Interviewer: The target is a RidA family protein from Sphingomonadales: MAALVGALGLSAGAWAGPVEYYPTGAPPSARPFSEAVRVDDILYLSGEIGTTESGALASGGLPGEARQVMENIGAKLRKRGLGFDDVFKCTVMLADITRWAEFNAVYINYFKPGRLPARSAFGANGLALGAAVELECSAKFPD

The starting binder is an antibody Fv: VH: QVQLVESGGGLVKPGGSLRLSCAASGFTFSSYFMTWIRQAPGQGLEWVSYINMFGDETYYADSVKGRFTISRDNAKNSLFLQMNSLRVEDTAVYYCARDGGSRGYDVWGQGTTVTVSS VL: DIQMTQSPSSLSASVGDRVTITCRASQSISFFLNWYQQKPGKAPKLLIYAADILKSGVPSRFSGSGSGTDFTLTISSLQPEDFATYYCQQSWYTPPWTFGQGTRLEIK

Backbone model:
Amino acid sequence: MAALVGALGLSAGAWAGPVEYYPTGAPPSARPFSEAVRVDDILYLSGEIGTTESGALASGGLPGEARQVMENIGAKLRKRGLGFDDVFKCTVMLADITRWAEFNAVYINYFKPGRLPARSAFGANGLALGAAVELECSAKFPD
Amino acid sequence: QVQLVESGGGLVKPGGSLRLSCAASGFTFSSYFMTWIRQAPGQGLEWVSYINMFGDETYYADSVKGRFTISRDNAKNSLFLQMNSLRVEDTAVYYCARDGGSRGYDVWGQGTTVTVSS
Amino acid sequence: DIQMTQSPSSLSASVGDRVTITCRASQSISFFLNWYQQKPGKAPKLLIYAADILKSGVPSRFSGSGSGTDFTLTISSLQPEDFATYYCQQSWYTPPWTFGQGTRLEIK
């Protein structure tokens, strides 16, 4: 009775926080997904393609799009007070898997030595807007 | 309270050796990458060395490669810098710092002074 | 190596002034830029990371801005305790992680 109130009411910090949904800023009919979702201390980002502020794919082929993808993810992380050192998992989707090394040459520059996330990479039949690459990452909030 | 405390500085002749220590308290030391930074008299700050949380990956500035060795003992919450073949240009205050990655160096010790002189 | 150039090298200002310190990277570093404050005889203290995020406990009169190659530290209303040397530092991905040469902020 008193222990229950103390365990639940006074120690609200013992409860997992609610799931927080961070919107894209677009109507759901245009973008039927969140920009990111926080569950406890984990941030799940939606996949990013290499679109600039204009909405067009960045120029320069795969390297240019990859750079823009990394910048877009960085911006989304930063909105939540996070950086690439907080990223623990990424999934790489390439329109042409044979260009994996070319993507890696850009990607590696965003992680400090010894702080690389776990990663899967694979080829896809096609990506939105005809993108050359899409990258999905998840990060952990520091305590 | 989160704290780093350096020790082991002193006066040493060129070609000599010193071992710096950094004692950590108030945080989970084994969860952080650690870094040594130095500042020569009247000069700016220079990154020296970086070590992962397990102590099995280490990185060095070109100016100290082959002469300095960073290490850690997580059981003792301690970071070390073994400095060999010291040169006059190694004269500096040496700081240990907690490496927050994208959050910068968020905890610094007070520094320990190394003077390399004949 | 990425060179970080601060401007000005020194600055005299009065309490209450708005001051601006700039930092330029020799290549794009996105938002991977930190600002530190150092008082004589003391260790540096982190003020801002990721270009514009204040470290916990740093007064709100400090702000950062910029991305890419050009960055700015602003103190909106200078206080007596703000007279110090300020360093920018790039935290781009590969070492070495270099600092600017410093900006000495002095009382006028």
């Amino acid at each position: 009775m008193a222990a229950l109130v103390g365990a639940l009411g006074l120690s609200a910090g013992a409860w997992a926080g609610p799931v927080e949904y961070y919107p894209t800023g677009a109507p759901p009919s245009a973008r039927p997904f969140s920009e990111a979702v926080r569950v406890d201390d984990i941030l799940y980002l939606s996949g990013e393609i290499g679109t600039t502020e204009s909405g067009a794919l960045a120029s320069g082929g795969l390297p240019g799009e990859a750079r823009q993808v990394m910048e877009n993810i960085g911006a989304k992380l930063r909105k939540r007070g996070l950086g690439f050192d907080d990223v623990f998992k990424c999934t790489v989707m390439l329109a042409d898997i044979t260009r994996w090394a070319e993507f890696n040459a850009v990607y590696i520059n965003y992680f400090k030595p010894g702080r690389l996330p776990a990663r899967s990479a694979f080829g896809a039949n096609g990506l939105a807007l005809g993108a050359a690459v899409e990258l999905e990452c998840s990060a952990k909030f520091p305590d | 309270q989160v704290q780093l405390v350096e020790s082991g500085g002193g006066l040493v002749k060129p070609g000599g050796s010193l071992r710096l220590s950094c004692a950590a308290s108030g945080f989970t030391f084994s969860s952080y990458f650690m870094t040594w930074i130095r500042q020569a008299p009247g000069q700016g700050l220079e990154w020296v060395s970086y070590i992962n949380m397990f102590g099995d990956e280490t990185y060095y500035a070109d100016s100290v490669k082959g002469r300095f060795t960073i290490s850690r003992d997580n059981a003792k919450n301690s970071l070390f810098l073994q400095m060999n073949s010291l040169r006059v240009e190694d004269t500096a205050v040496y700081y240990c710092a907690r490496d927050g990655g994208s959050r910068g160096y968020d905890v610094w010790g007070q520094g320990t002074t190394v003077t390399v002189s004949s | 190596d990425i060179q970080m150039t601060q401007s000005p090298s020194s600055l005299s200002a009065s309490v209450g002034d708005r001051v601006t310190i700039t930092c330029r990277a020799s290549q794009s570093i996105s938002f991977f830029l930190n600002w530190y404050q150092q008082k004589p005889g003391k260790a540096p203290k982190l003020l801002i990371y990721a270009a514009d995020i204040l470290k916990s406990g740093v007064p709100s009169r400090f702000s950062g801005s910029g991305s890419g190659t050009d960055f700015t530290l602003t103190i909106s209303s200078l206080q007596p305790e703000d007279f110090a040397t300020y360093y920018c530092q790039q935290s781009w991905y590969t070492p070495p992680w270099t600092f600017g040469q410093g900006t000495r902020l002095e009382i006028k």

Where do they meet?

Designer: Mainly along two stretches of helix and loop on the target. One runs from Glu71 through Arg78 to the acidic pair Asp85 and Asp86, the other from Asn109 through Lys112 and Pro113 to Arg115. All structures and binding effects here are computed, with none measured. Antibody residues are marked HC for heavy chain or LC for light chain, and unmarked ones belong to the target. Numbering is sequential along each chain.

Interviewer: HC Gly101, in CDR-H3, only grazes Asp85, Lys112 and Arg115. What does HC G101I do?

Designer: It is predicted to impair binding, so the starting design remains the running best. The variant has no reliable placement on the target. There may be too little room here for a side chain.

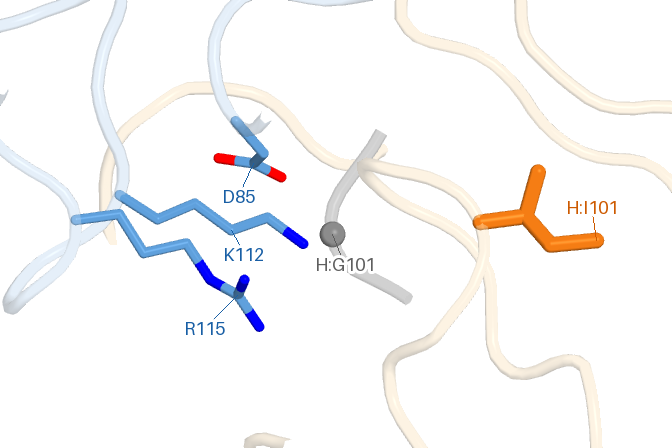
HC G101I is laid onto the earlier pose near Asp85, Lys112 and Arg115, with the old residue gray, the new one orange and the target blue. Only one of the repeated predictions is pictured each time, with dashes for its possible hydrogen bonds; the text follows the consensus of the predictions, so the two can differ.

Interviewer: And HC G101D, putting an acid among those same neighbours?

Designer: That comes out behind in the prediction too, with an uncertain pose. Since both a greasy and an acidic replacement lose, glycine's small size or backbone freedom probably matters.

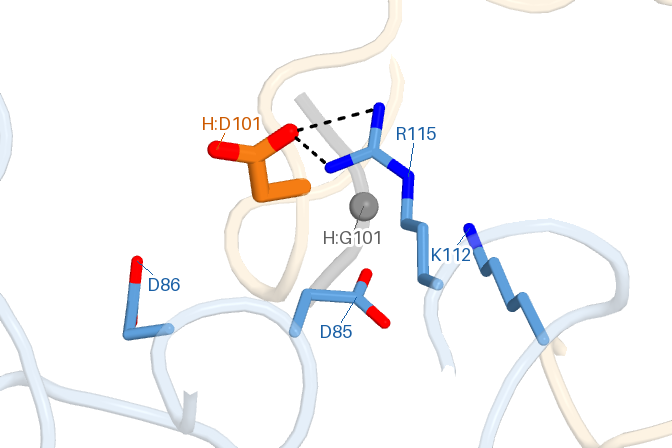
HC G101D is shown with Asp85, Asp86, Lys112 and Arg115.

Interviewer: LC Ser30 hydrogen-bonds to Glu71, and LC Trp97 rests against Lys112 and Pro113. What about LC S30Y with LC W97Q?

Designer: The pair is predicted to impair binding, and no trustworthy complex emerges. Removing the tryptophan's broad ring from the proline could be costly, but I cannot separate the two mutations.

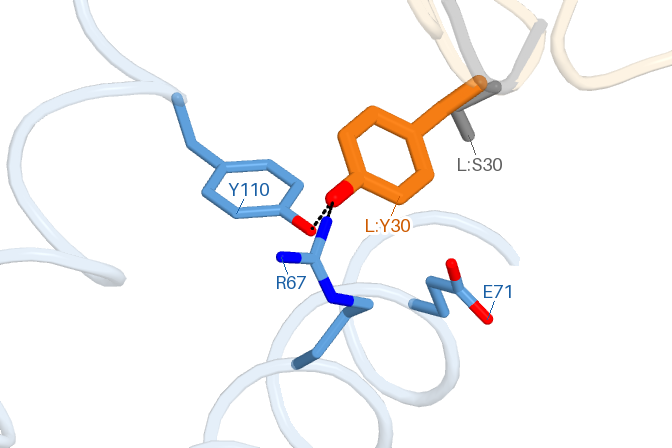
LC S30Y is shown with Arg67, Glu71 and Tyr110.

Interviewer: HC Asp99 forms salt bridges with Lys112 and Arg115, plus a backbone hydrogen bond to Arg115. Suppose HC D99W comes with HC G101E, at that lightly touching glycine?

Designer: This variant falls behind in the prediction, with its position unresolved. It removes a well-paired acid and fills the glycine's space, and either might be responsible.

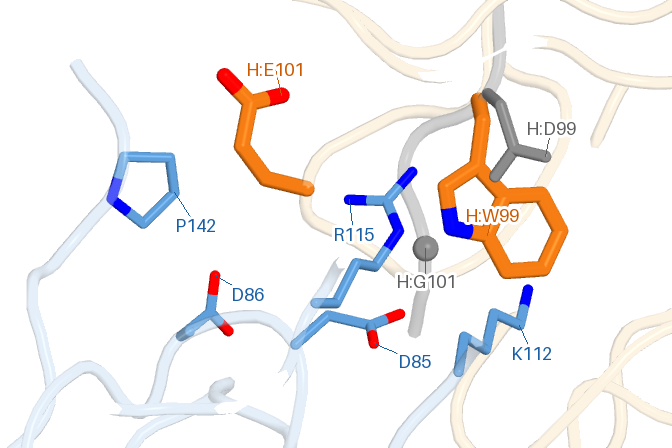
HC D99W and HC G101E are laid onto the earlier pose near Asp85, Lys112 and Arg115.

Interviewer: HC Tyr59 and LC Pro95 both touch Pro113, while LC Phe31 lies against Gly74 and Arg78. How do HC Y59L, LC F31A and LC P95M fare together?

Designer: They are predicted to impair binding. There are no dependable new contacts to read, though each mutation removes a ring from the interface, which may loosen the fit.

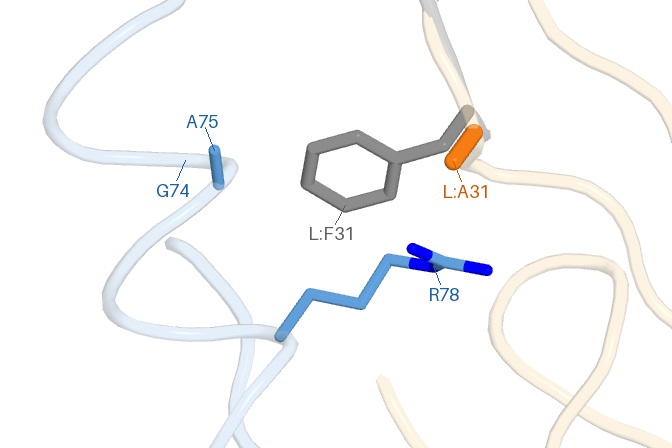
LC F31A is shown with Gly74, Ala75 and Arg78.

Interviewer: What about LC F31Y alone, at the ring beside Gly74 and Arg78?

Designer: It comes out about level in the prediction and is not carried forward. The tyrosine keeps both contacts and adds a hydrogen bond to the backbone of Gly74. That bond may merely replace one to water.

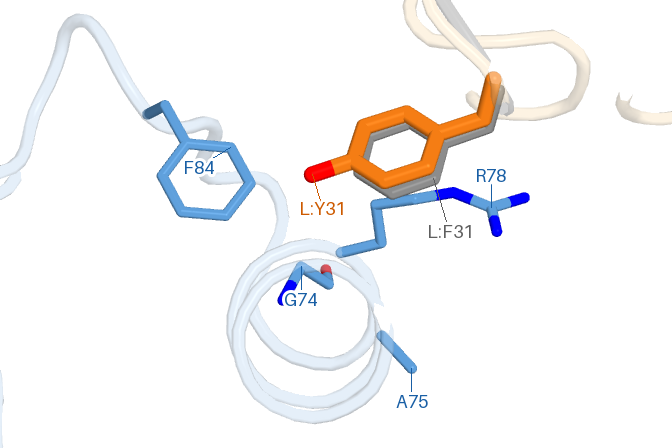
LC F31Y is shown with Gly74, Ala75, Arg78 and Phe84.

Interviewer: LC Ser30 has its bond to Glu71, and LC Phe32 sits against Phe84. What happens with LC S30T and LC F32L?

Designer: The variant comes out ahead in the prediction and becomes the running best. Yet LC Thr30 hardly reaches Glu71, and LC Leu32 has no stable contact. HC Tyr59 gains a hydrogen bond to the backbone of Gly114, while LC Trp92 lets go of Tyr110 and LC Tyr93 of Phe111. These contacts do not readily explain the gain.

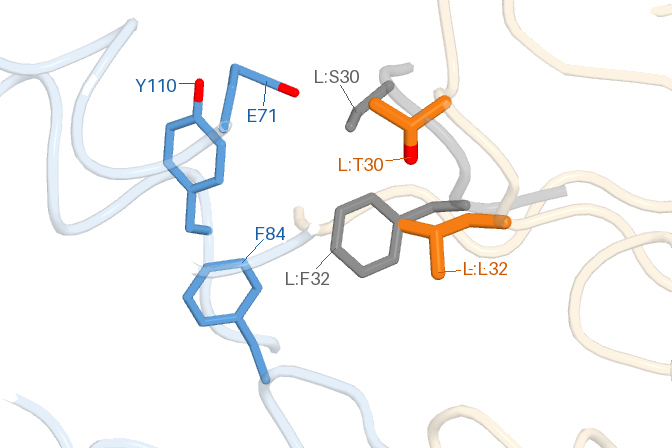
LC S30T and LC F32L are shown with Glu71, Phe84 and Tyr110.

Interviewer: In that design, LC Phe31 leans on Arg78. What does LC F31D do?

Designer: It is predicted to impair binding, so the phenylalanine stays. The aspartate lies against Arg78 and forms a salt bridge, and HC Tyr50 picks up contact with Pro113. However, Arg78 loses its salt bridge to LC Asp52 and its hydrogen bond to the backbone of LC Ala50. The new acid seems to compete for an arginine that already has partners.

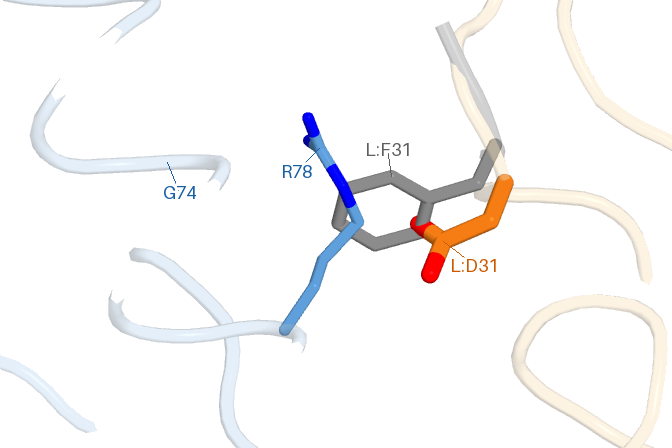
LC F31D is shown with Gly74 and Arg78.

Interviewer: Take LC Ala50 itself, in CDR-L2, with that backbone bond to Arg78. How does LC A50W fare?

Designer: It comes out far ahead in the prediction and is the new running best. In place of that bond, the tryptophan spreads across Gly81, Leu82 and Gly83. Glycines leave the backbone exposed, which plausibly suits a large, flat ring. Elsewhere, HC Tyr50 gains a hydrogen bond to the backbone of Pro113 and LC Ser91 gains one to Lys112, while HC Arg103 loses touch with Pro142.

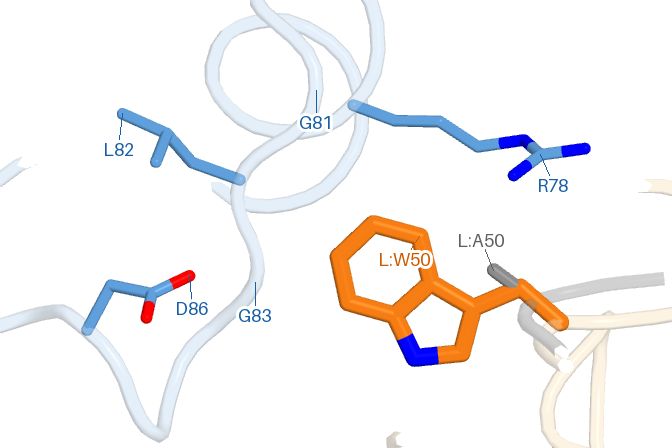
LC A50W is shown with Arg78, Gly81, Leu82, Gly83 and Asp86.

Interviewer: Now HC Ser102 hydrogen-bonds to Asp85 through backbone and side chain, LC Leu32 has no lasting contact, and the backbone of LC Trp92 bonds to Lys112. What about HC S102T, LC L32I and LC W92Y?

Designer: Together they are predicted to improve binding, and all three enter the running best. HC Thr102 keeps the serine's bonds and also nestles against Asp85. LC Ile32 still lacks a steady contact, and LC Tyr92 just brushes Lys112. That lysine gains a bond to the backbone of HC Gly101 and loses one to the backbone of LC Ser91. Threonine's extra methyl may tighten the fit, but no mutation can be credited alone.

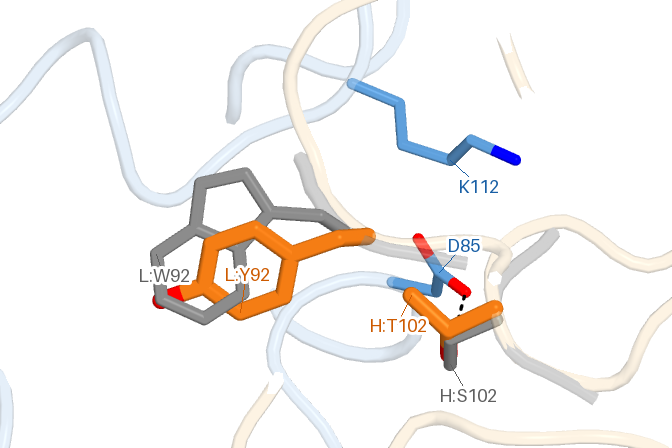
HC S102T and LC W92Y are shown with Asp85 and Lys112.

Interviewer: So HC Gly101 bonds to Lys112 and LC Phe31 touches Arg78, while LC Tyr93 now sits among Phe84, Asn109, Tyr110 and Phe111. What follows from HC G101L, LC F31N and LC Y93I?

Designer: The variant lands far behind in the prediction, without a credible pose. It replaces a glycine that already looks intolerant and removes two aromatic rings, so the cost could be shared.

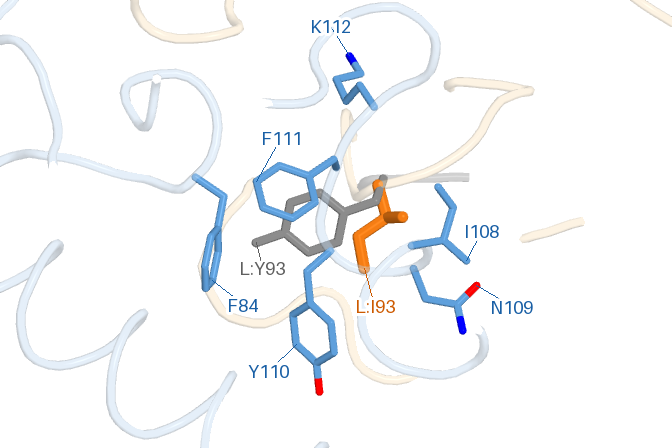
LC Y93I is laid onto the earlier pose near Phe84, Asn109, Tyr110 and Phe111.

Interviewer: And LC W50H, changing the ring over Gly81, Leu82 and Gly83?

Designer: That is predicted to impair binding severely, and the placement becomes uncertain. Histidine is smaller and more polar, so it probably cannot cover this loop as tryptophan does. Being aromatic does not appear to be enough.

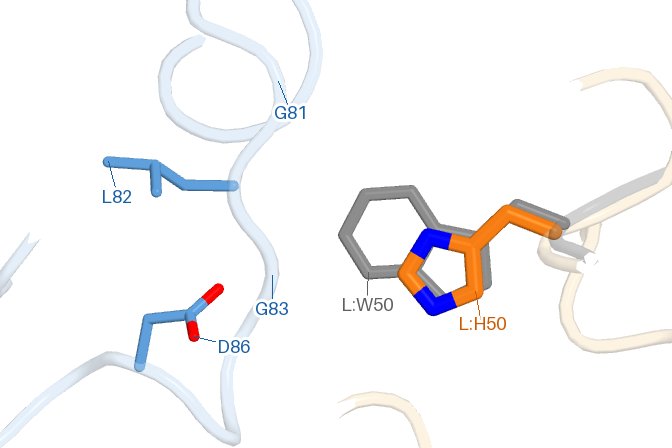
LC W50H is laid onto the earlier pose near Gly81, Leu82, Gly83 and Asp86.

Interviewer: HC Asp99 holds Arg115, LC Tyr92 skims Lys112, and LC Tyr93 occupies its patch around Phe84 and Tyr110. What about HC D99S with LC Y92R and LC Y93R?

Designer: It comes out far behind in the prediction, and the antibody sits differently. HC Ser99 has no persistent contact. LC Arg92 lies against Asp85 and forms salt bridges with it and Asp86. LC Arg93 also pairs with Asp86 and touches Gly81, Leu82 and Pro142. The new charge pairs apparently cannot make up for the arrangement they replace.

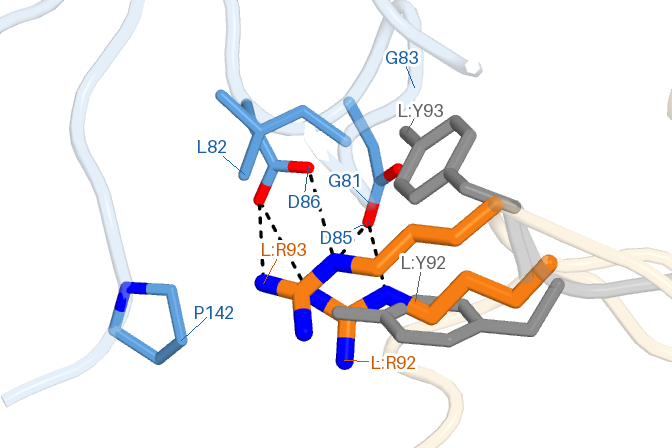
LC Y92R and LC Y93R are shown near Gly81, Leu82, Asp85, Asp86 and Pro142, with the old binder laid onto the new pose.

Interviewer: HC Tyr50 rests on Pro113 and hydrogen-bonds to its backbone and to Arg115, the partner of HC Asp99. What do HC Y50F and HC D99T do?

Designer: They are predicted to impair binding greatly, leaving no reliable pose. The tyrosine's hydroxyl and the aspartate's charge both disappear, which likely leaves Arg115 poorly held, though their separate costs are unknown.

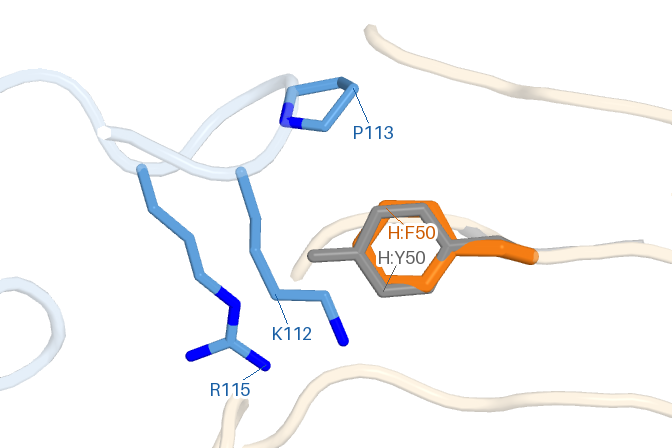
HC Y50F is laid onto the earlier pose near Lys112, Pro113 and Arg115.

Interviewer: HC Thr102 bonds to and presses against Asp85, and LC Tyr93 contacts Phe84 and Asn109 through Phe111. How about HC T102Y with LC Y93R?

Designer: In the prediction, this pair falls far behind. HC Tyr102 keeps the backbone bond to Asp85, touches it and Lys112, and bonds to the backbone of Tyr110, but the side-chain bond to Asp85 is gone. LC Arg93 touches Asn109 and Tyr110 and bonds to the backbone of Asn109, while giving up Phe84 and Phe111. Either loss could outweigh the additions.

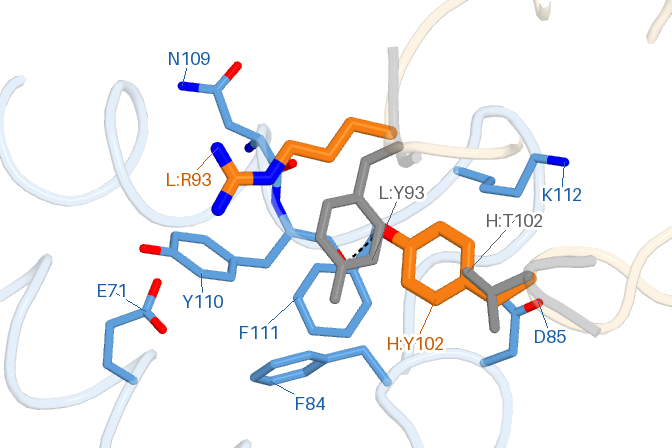
HC T102Y and LC Y93R are shown with Phe84, Asp85, Asn109, Tyr110, Phe111 and Lys112.

Interviewer: Which design is best overall?

Designer: The one carrying HC S102T with LC S30T, LC F32I, LC A50W and LC W92Y. It comes out far ahead of the start in the prediction, with a confidently modelled interface. Its sequence is: VH: QVQLVESGGGLVKPGGSLRLSCAASGFTFSSYFMTWIRQAPGQGLEWVSYINMFGDETYYADSVKGRFTISRDNAKNSLFLQMNSLRVEDTAVYYCARDGGTRGYDVWGQGTTVTVSS VL: DIQMTQSPSSLSASVGDRVTITCRASQSITFILNWYQQKPGKAPKLLIYWADILKSGVPSRFSGSGSGTDFTLTISSLQPEDFATYYCQQSYYTPPWTFGQGTRLEIK

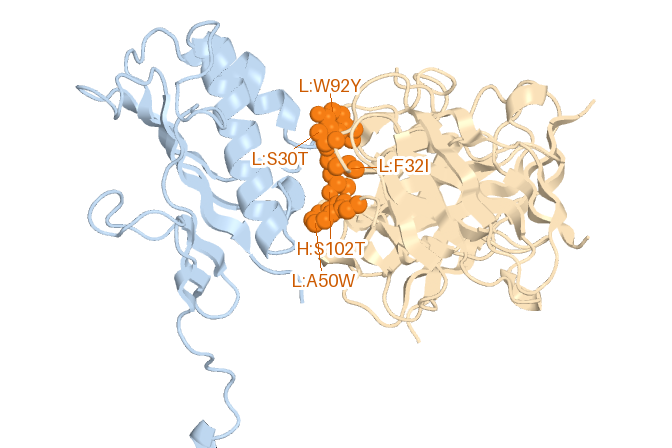
The whole final complex shows the target in pale blue and the binder in pale orange, with side chains that differ from the start as orange spheres.

Interviewer: What does this target want from a binder?

Designer: The predictions favor broad aromatic contacts. The clearest case is LC Trp50 over Gly81 to Gly83. LC position 31 accepts phenylalanine or tyrosine against Arg78, while LC Asp52 supplies the opposite charge. LC Tyr93 covers the patch around Phe84 and Tyr110, and HC Tyr59, LC Pro95 and LC Trp97 surround Pro113, although these four are only tested in combined mutations.

On the heavy chain, the predictions favor glycine at HC 101. With the same caution about combinations, they also favor an acid at HC 99 and tyrosine at HC 50 for Arg115, and a small hydroxyl-bearing residue such as threonine at HC 102 for Asp85.

They argue against adding a side chain at HC 101, shrinking the ring at LC 50, offering Arg78 a competing acid, or trading the CDR-L3 tyrosines for arginines. A new hydrogen bond or salt bridge has to be weighed against the contacts it displaces.